Shaping a minibinder for a Rothia MazG domain protein

The target, an NTP pyrophosphohydrolase MazG putative catalytic core domain-containing protein from Rothia, or one domain of it: MLKNDDYVYDMRDDDYYPPHLVQKVADELRKFDELLEAGERDPQKIQARADEVTKNINTLADEFDEEDSEIETVARESIAETFYLILKEYGLEEDFDIEELIAERDW

The starting minibinder, 91 residues long: QIHQGLDHPLVKDLVGRFMKKFVKYAKKNKVKGADYYESAFKKAKSTEDKILVVIALLDAIIADNRKNSGDKKIEGRLKRLIKMLEKKLAQ

Predicted structure:
């Protein structure tokens, strides 16, 4: 599993993003990591977990806006990179297109 | 902390996607130098040089935005993106 600080590092390293909201995004991404750590390899179940995580991150966007922040290009790329790093940890990075994996995003 | 190196395919892909997006925006909005930055990107040999061209294009878009709308949200988004790109150069 990734270390806590490896989840959305570019968001975490930027004062623009409230740290407690960055941690909520990280906590959602950890659910994806936990599924793969548990040994799940069915592509449909992996995609379903990515959809769940992505939709939960969608609901956080309003919380960012309320604190004068935004899930925008830097945040999006940080989230996408985290999905890639998780897949790479289990040797799955060639099996998924990240843009398709997170297609449910509204950010 | 493990970060992707400049020669990693994902970094190369990300830089290409940013160039395509921001050149399209710059041409649509008649930002000065859009064609120059597009040509400079195609001529650049290394990912490092390509990133420097993207940063220069983003700076040109910021300058144009300040002259016209002065939209602080657009400026903030582009400055954070430049900061991210500069971190990748420093790796």
């Amino acid at each position: 599993m990734l270390k806590n600080d490896d989840y959305v590092y570019d968001m975490r390293d930027d004062d623009y993003y409230p740290p407690h909201l960055v941690q909520k995004v990280a906590d959602e991404l950890r659910k994806f990591d936990e599924l793969l750590e548990a040994g799940e390899r069915d592509p449909q179940k992996i995609q379903a977990r990515a959809d769940e995580v992505t939709k939960n991150i969608n609901t956080l966007a309003d919380e960012f806006d309320e604190e004068d922040s935004e899930i925008e290009t830097v945040a999006r790329e940080s989230i996408a990179e985290t999905f890639y790093l998780i897949l790479k940890e289990y040797g799955l990075e060639e099996d998924f297109d990240i843009e398709e994996l997170i297609a449910e995003r509204d950010w | 902390q493990i970060h992707q190196g400049l020669d990693h395919p994902l970094v190369k892909d990300l830089v290409g996607r940013f160039m395509k997006k921001f050149v399209k925006y710059a041409k649509k909005n008649k930002v000065k130098g859009a064609d120059y930055y597009e040509s400079a990107f195609k001529k650049a040999k290394s990912t490092e040089d390509k990133i420097l061209v993207v940063i220069a294009l983003l700076d040109a878009i910021i300058a144009d935005n300040r002259k016209n709308s002065g939209d602080k949200k657009i400026e903030g988004r582009l400055k954070r993106l430049i900061k991210m790109l500069e971190k990748k150069l420093a790796q």

The site is largely helical and acidic. The binder's opening loop lies against target Tyr9 and Tyr84, and its helix 1 runs past target Tyr84, Glu77 and Thr73. Its helix 4 covers target Thr73 and Val74 and offers basic side chains to Asp13, Glu70 and Glu72. All structures and binding effects here are computed rather than measured, so they may be mistaken. Each design is compared with its parent, the best design so far, and edits always refer to binder residues.

The first design changes Leu10 to Phe in helix 1, and the modelled interface improves greatly. Leucine rests only against target Tyr84, whereas phenylalanine also reaches Ala80 and Glu81. The larger ring probably covers this patch of helix more fully. Binder Arg17 also gains a salt bridge to target Glu99. This design becomes the parent.

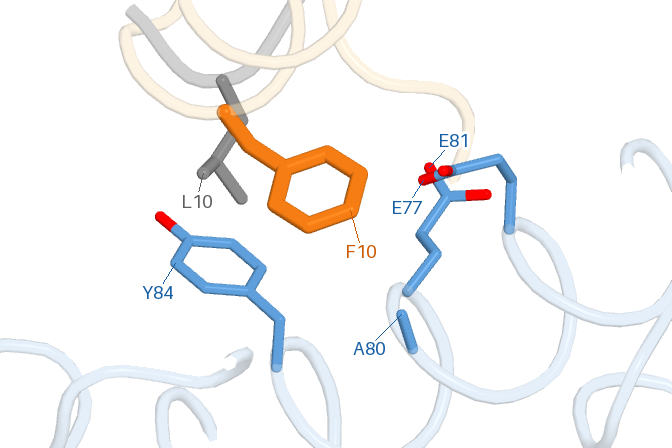
Leu10 to Phe, with the old side chain in gray, the new one in orange, and target Glu77, Ala80, Glu81 and Tyr84 in blue. Here and below, any dashes link polar atoms that lie close in one sampled model; the text goes by what most predictions agree on, which may be fewer bonds.

Combining Phe10 to Tyr, Arg17 to Glu and Lys87 to Tyr is predicted to be very damaging. The binder cannot be placed reliably, so only the parent's contacts offer clues. There, Arg17 in helix 1 pairs with target Glu77 and Glu99, and Lys87 in helix 4 pairs with target Asp13. The edits remove both positive charges and add a hydroxyl to the ring at position 10. Any of these could contribute.

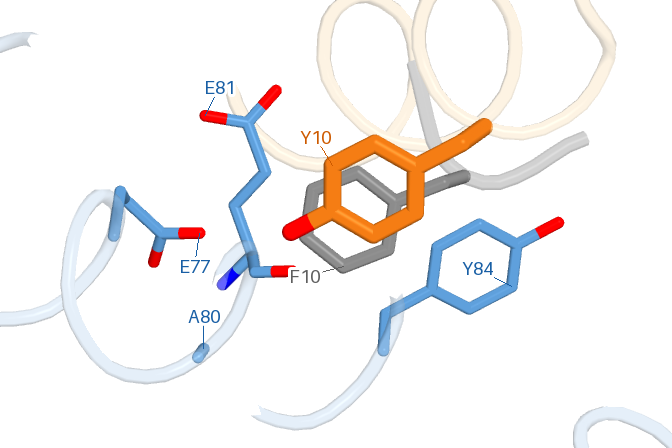
Phe10 to Tyr beside target Glu77, Ala80, Glu81 and Tyr84.

His8 to Leu, Phe10 to Asn and Lys73 to Arg together are expected to hurt badly. Again there is no trustworthy bound arrangement. Leucine cannot keep the hydrogen bond from loop residue His8 to target Tyr84, and asparagine lacks the broad nonpolar face of Phe10. Lys73 in helix 4 only grazes target Glu70, making it a less likely cause.

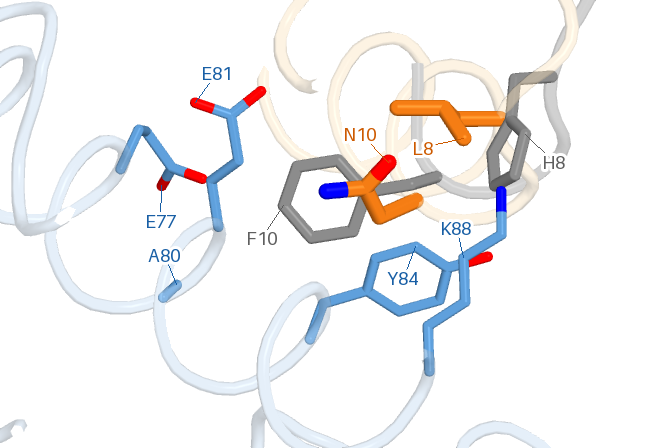
Phe10 to Asn and His8 to Leu, with target Glu77, Ala80, Glu81, Tyr84 and Lys88.

With Gln4 to Tyr in the opening loop, the modelled interface deteriorates. Glutamine brushes target Glu81, Tyr84, Leu85 and Lys88. Tyrosine settles against Glu81 and Tyr84, but binder His3 loses its contact with target Tyr9. Fitting the bulky ring may disturb the rest of the loop.

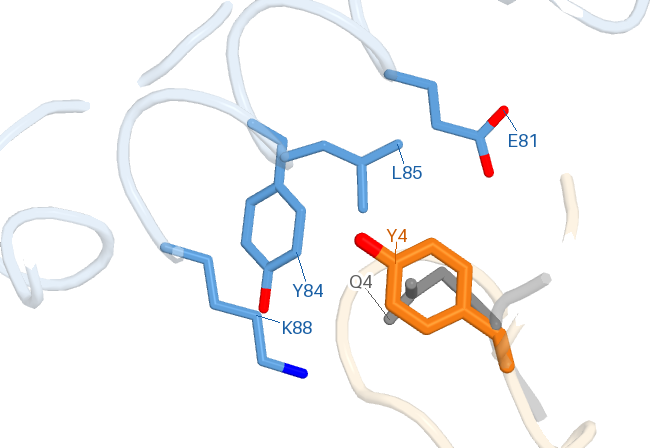
Gln4 to Tyr near target Glu81, Tyr84, Leu85 and Lys88.

Met84 to Ile, in helix 4, is predicted to be severely damaging. Methionine lies against target Val74, while the isoleucine design has no dependable placement. Both side chains are hydrophobic, so shape is the likely issue: isoleucine is shorter and branches next to the backbone, and it may be unable to follow methionine's flexible path.

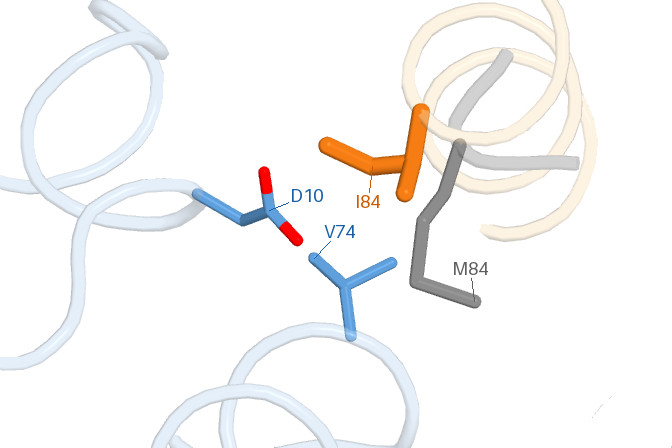
Met84 to Ile with target Asp10 and Val74.

Changing Phe10 to Ala is expected to hurt greatly. A methyl group cannot span target Ala80, Glu81 and Tyr84 as the ring does, and the binder's position becomes uncertain. Because this edit stands alone, it supports reading Phe10 as an anchor.

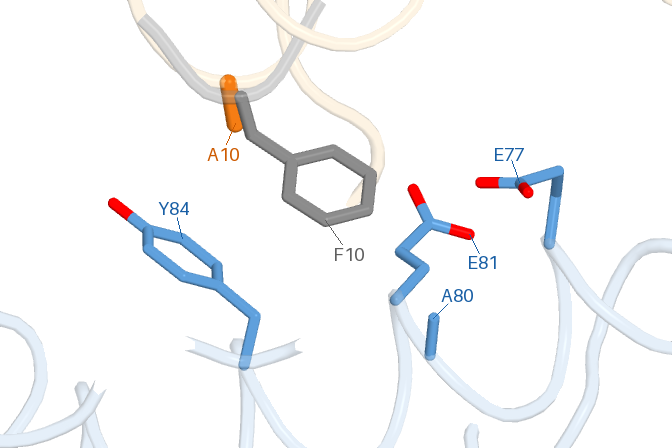
Phe10 to Ala opposite target Glu77, Ala80, Glu81 and Tyr84.

His8 to Asp, in the opening loop, is predicted to be highly advantageous. Aspartate keeps the hydrogen bond and close contact with target Tyr84 and adds a salt bridge to target Lys88. Binder Gln4 now engages target Glu81 and Tyr84, although binder His3 leaves target Tyr9. The new charge pair plausibly explains the gain, since even an acidic site can have a basic spot. Asp8 is carried forward.

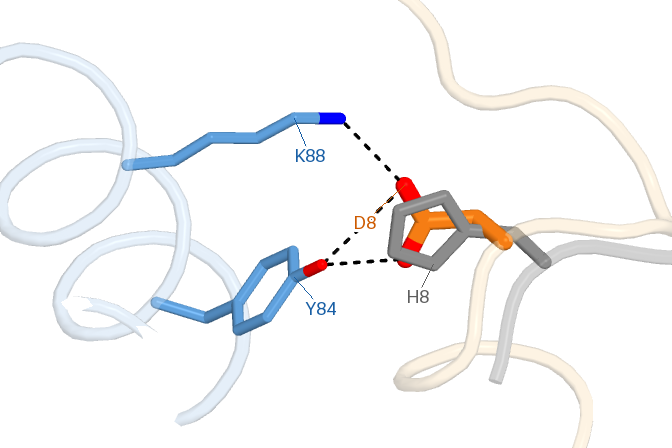
His8 to Asp alongside target Tyr84 and Lys88.

On this parent, Gln4 to Leu is expected to help. Leucine gives up glutamine's hydrogen bond to target Glu81, stays against Glu81, Tyr84 and Leu85, and extends to Lys88. Binder Phe10 also picks up target Ile98. Charged residues have nonpolar stems, and a medium-sized hydrophobic side chain seems to fit well among them. The design with Leu4 is the new parent.

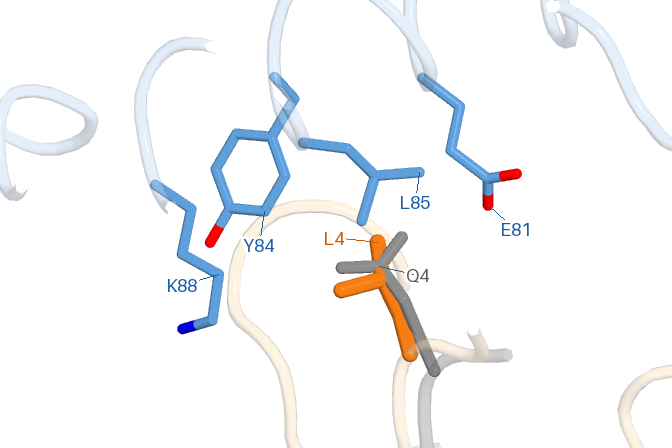
Gln4 to Leu among target Glu81, Tyr84, Leu85 and Lys88.

When Leu4 to Lys, Leu81 to Ser and Met84 to Ser are made together, the modelled interface deteriorates. Lys4 finds no lasting partner, and binder Ile2 loses a backbone hydrogen bond to target Asp6. In helix 4, the small serines only skim target Thr73, Val74 and Asp10, which the larger residues cover. Lost packing is a reasonable explanation, despite a new contact between binder Phe22 and target Thr73, but no single edit can be blamed.

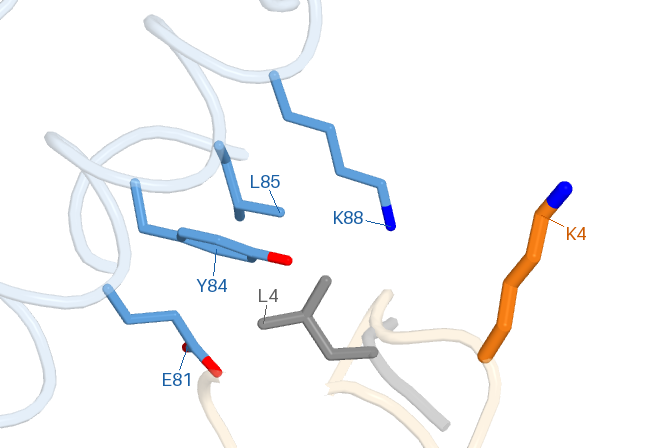
Leu4 to Lys with target Glu81, Tyr84, Leu85 and Lys88.

A design carrying Phe10 to Ile, Arg77 to Asn and Leu81 to Phe sees its modelled interface deteriorate sharply. Ile10 retains only target Tyr84. In helix 4, Asn77 stays against target Glu72 without the salt bridge to Glu70, and Phe81 meets the same residues as leucine. Binder Leu14 and Arg17 both lose their hold on target Glu77. This fits a need for the ring at position 10, though the edits are not separated.

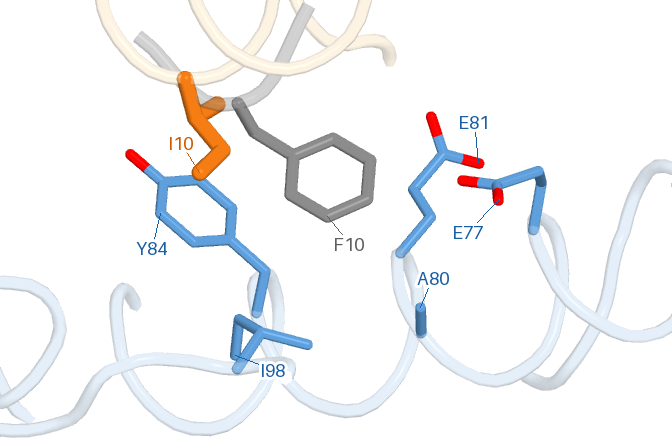
Phe10 to Ile near target Glu77, Ala80, Glu81, Tyr84 and Ile98.

Arg77 to Glu is predicted to be tolerated, with no clear change. The reversal removes the salt bridge to target Glu70 and puts a negative charge near Glu72. In exchange, the new glutamate hydrogen bonds to the backbone and side chain of target Thr73. These effects may cancel, and the parent is kept.

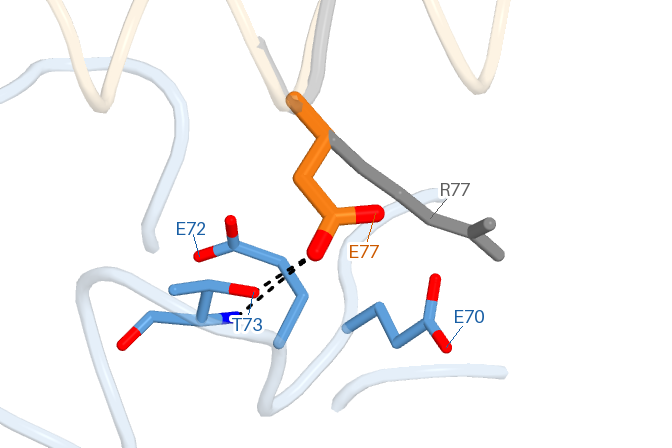
Arg77 to Glu beside target Glu70, Glu72 and Thr73.

One turn along helix 4, Arg80 to Glu is expected to hurt. Arginine leans on target Tyr16 and pairs with Glu72. Glutamate does neither and sits against target Asp14, a like charge. Binder Arg77 shifts toward target Asp14, Tyr16 and Tyr17, leaving Glu70. This acidic loop region appears to prefer a positive residue at binder position 80.

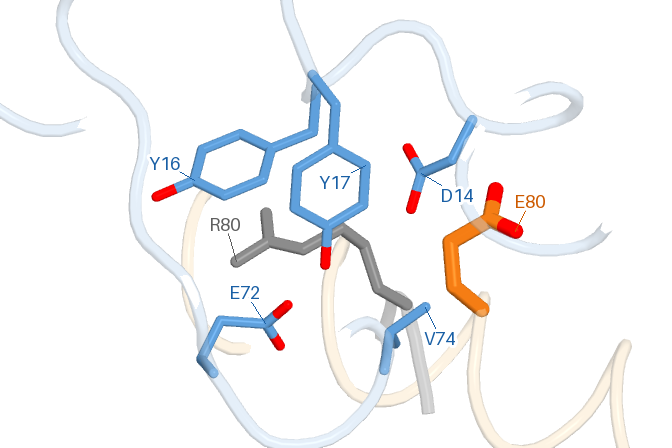
Arg80 to Glu with target Asp14, Tyr16, Tyr17, Glu72 and Val74.

Ala44 to Leu leaves the modelled interface about as good as before. Neither side chain at this loop position makes sustained contact with the target, which probably explains the indifference. The edit is not retained.

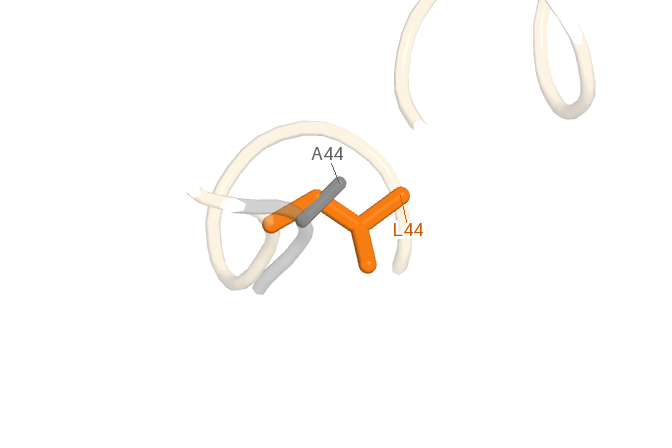
Ala44 to Leu, with no target residue near enough to draw.

In helix 1, Lys21 to Ile is predicted to be neutral. Lysine only just reaches target Thr73, and isoleucine has no persistent contact, so little seems to be lost or gained. The parent keeps Lys21.

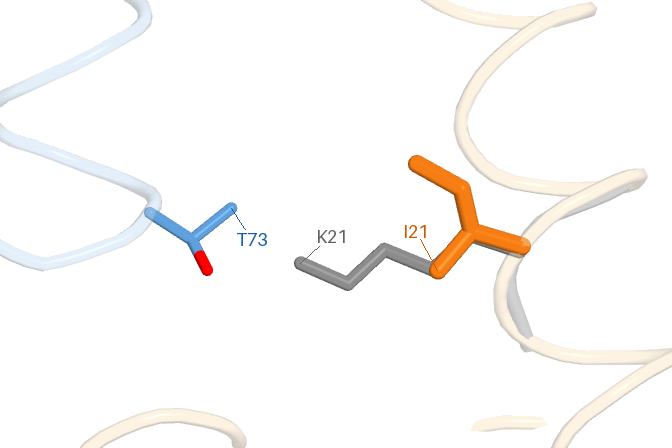
Lys21 to Ile near target Thr73.

Ile2 to Arg, in the opening loop, is expected neither to help nor to hurt. The backbone hydrogen bond to target Asp6 survives, while the side chain trades target Leu85 for Leu2 and a salt bridge to Glu89. An exposed charge pair competes with water and may only repay the lost contact. Ile2 stays.

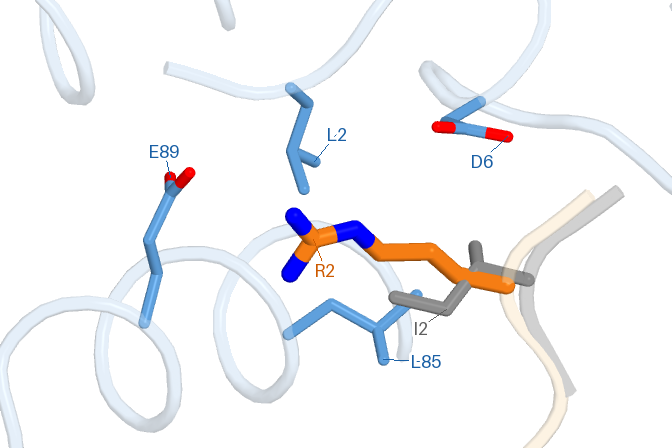
Ile2 to Arg among target Leu2, Asp6, Leu85 and Glu89.

Lys73 to Arg alone is predicted to be tolerated without benefit. Arginine turns a glancing contact with target Glu70 into a salt bridge, apparently worth little at this edge of the site. The parent is unchanged, and the earlier triple design containing this edit more likely suffers from its changes at positions 8 and 10.

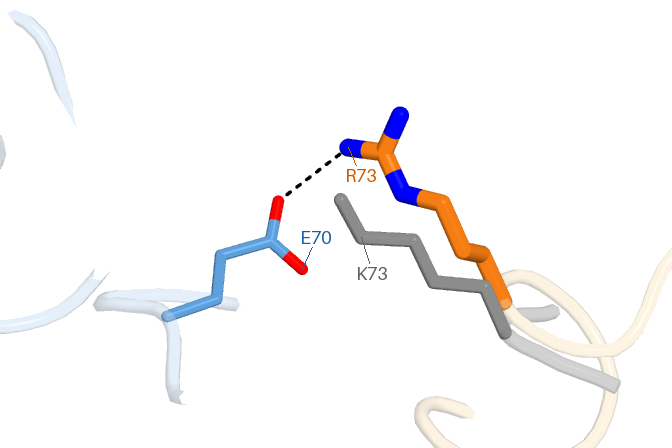
Lys73 to Arg facing target Glu70.

Taken together, Leu4 to Phe, Asp8 to Asn and Lys73 to Gln are predicted to be very damaging. Phe4 keeps only target Leu85. Neutral Asn8 loses the salt bridge to target Lys88 and hardly meets Tyr84, while Gln73 remains marginal. Binder Ile2 also loses its hydrogen bond to target Asp6, and Phe10 its contact with target Ile98. The loop edits are the likelier causes, though their shares are unknown.

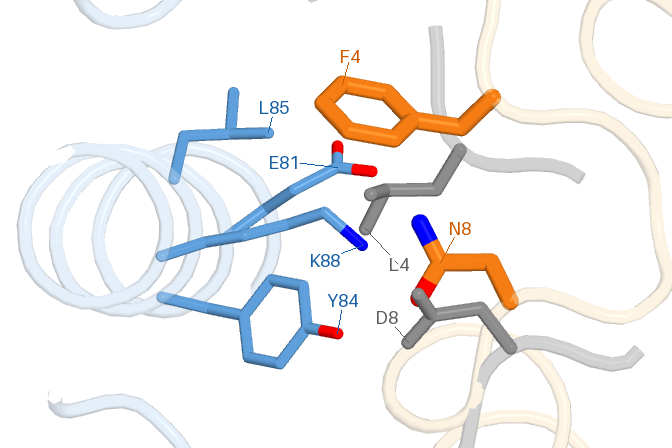
Leu4 to Phe and Asp8 to Asn, with target Glu81, Tyr84, Leu85 and Lys88.

With Gln1 to His, Leu14 to Met and Leu81 to Thr, the modelled interface improves. His1 in the loop still meets target Tyr9, and Met14 in helix 1 still meets target Glu77. Thr81 in helix 4 keeps target Thr73 but releases Val74. Binder Lys21 gains a hydrogen bond to target Thr73, while Ile2 and Met84 lose some packing. The contacts do not clearly explain the gain, and all three edits pass into the parent as a group.

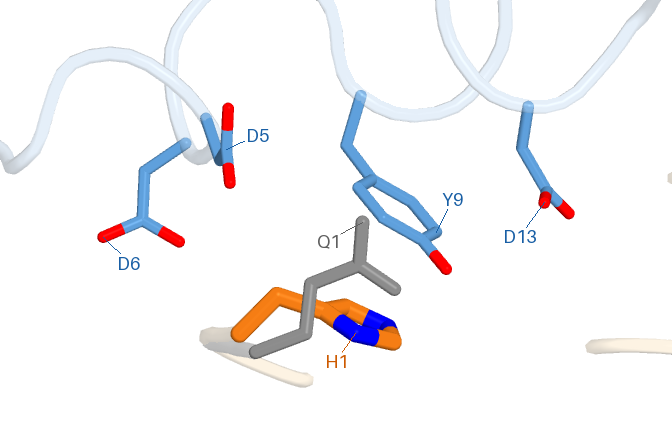
Gln1 to His near target Asp5, Asp6, Tyr9 and Asp13.

Arg77 to Glu, made on this new parent, is expected to make little difference. As before, hydrogen bonds to target Thr73 replace the salt bridge to Glu70 and may offset the like charge near Glu72. The parent keeps Arg77.

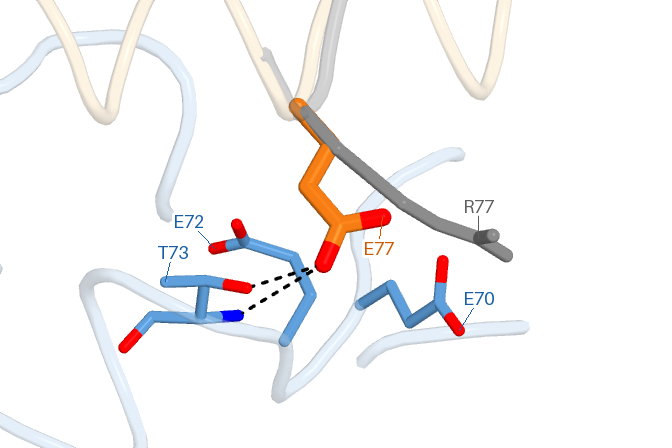
Arg77 to Glu with target Glu70, Glu72 and Thr73.

The best design overall carries His1, Leu4, Asp8, Phe10, Met14 and Thr81. Its interface is modelled with confidence and is predicted to be far better than that of the start.

Its sequence is: HIHLGLDDPFVKDMVGRFMKKFVKYAKKNKVKGADYYESAFKKAKSTEDKILVVIALLDAIIADNRKNSGDKKIEGRLKRTIKMLEKKLAQ

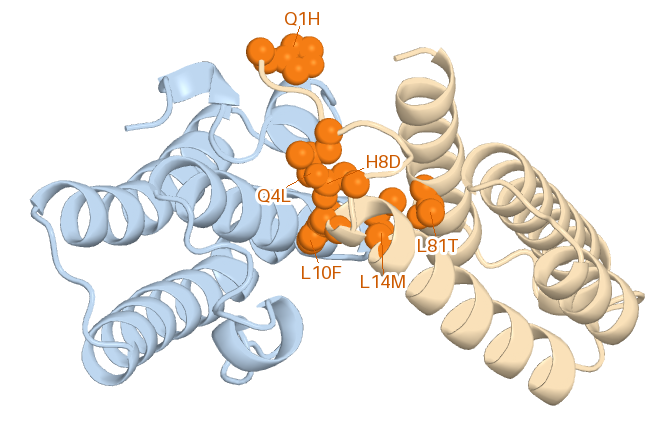
The whole final complex, with the target pale blue, the binder pale orange and side chains that differ from the start as orange spheres.

The predictions favor a binder that fits closely around target Tyr84. They call for phenylalanine at binder position 10 to span target Ala80, Glu81 and Tyr84, aspartate at 8 to link target Tyr84 and Lys88, and leucine at 4 to lie against target Glu81, Tyr84 and Leu85. On helix 4, they favor a flexible methionine at 84 against target Val74 and arginine at 80 beside target Tyr16 and Glu72. Binder Arg17 and Lys87 supply further charge pairs, though they, like His1, Met14 and Thr81, are assessed only in combinations.

The predictions argue against alanine at binder position 10, tyrosine at 4, isoleucine at 84 and glutamate at 80, and less directly against other replacements for Phe10 or Asp8. Positions 2, 21, 44, 73 and 77 accept the single edits tried, and an extra salt bridge at the rim brings no clear predicted gain.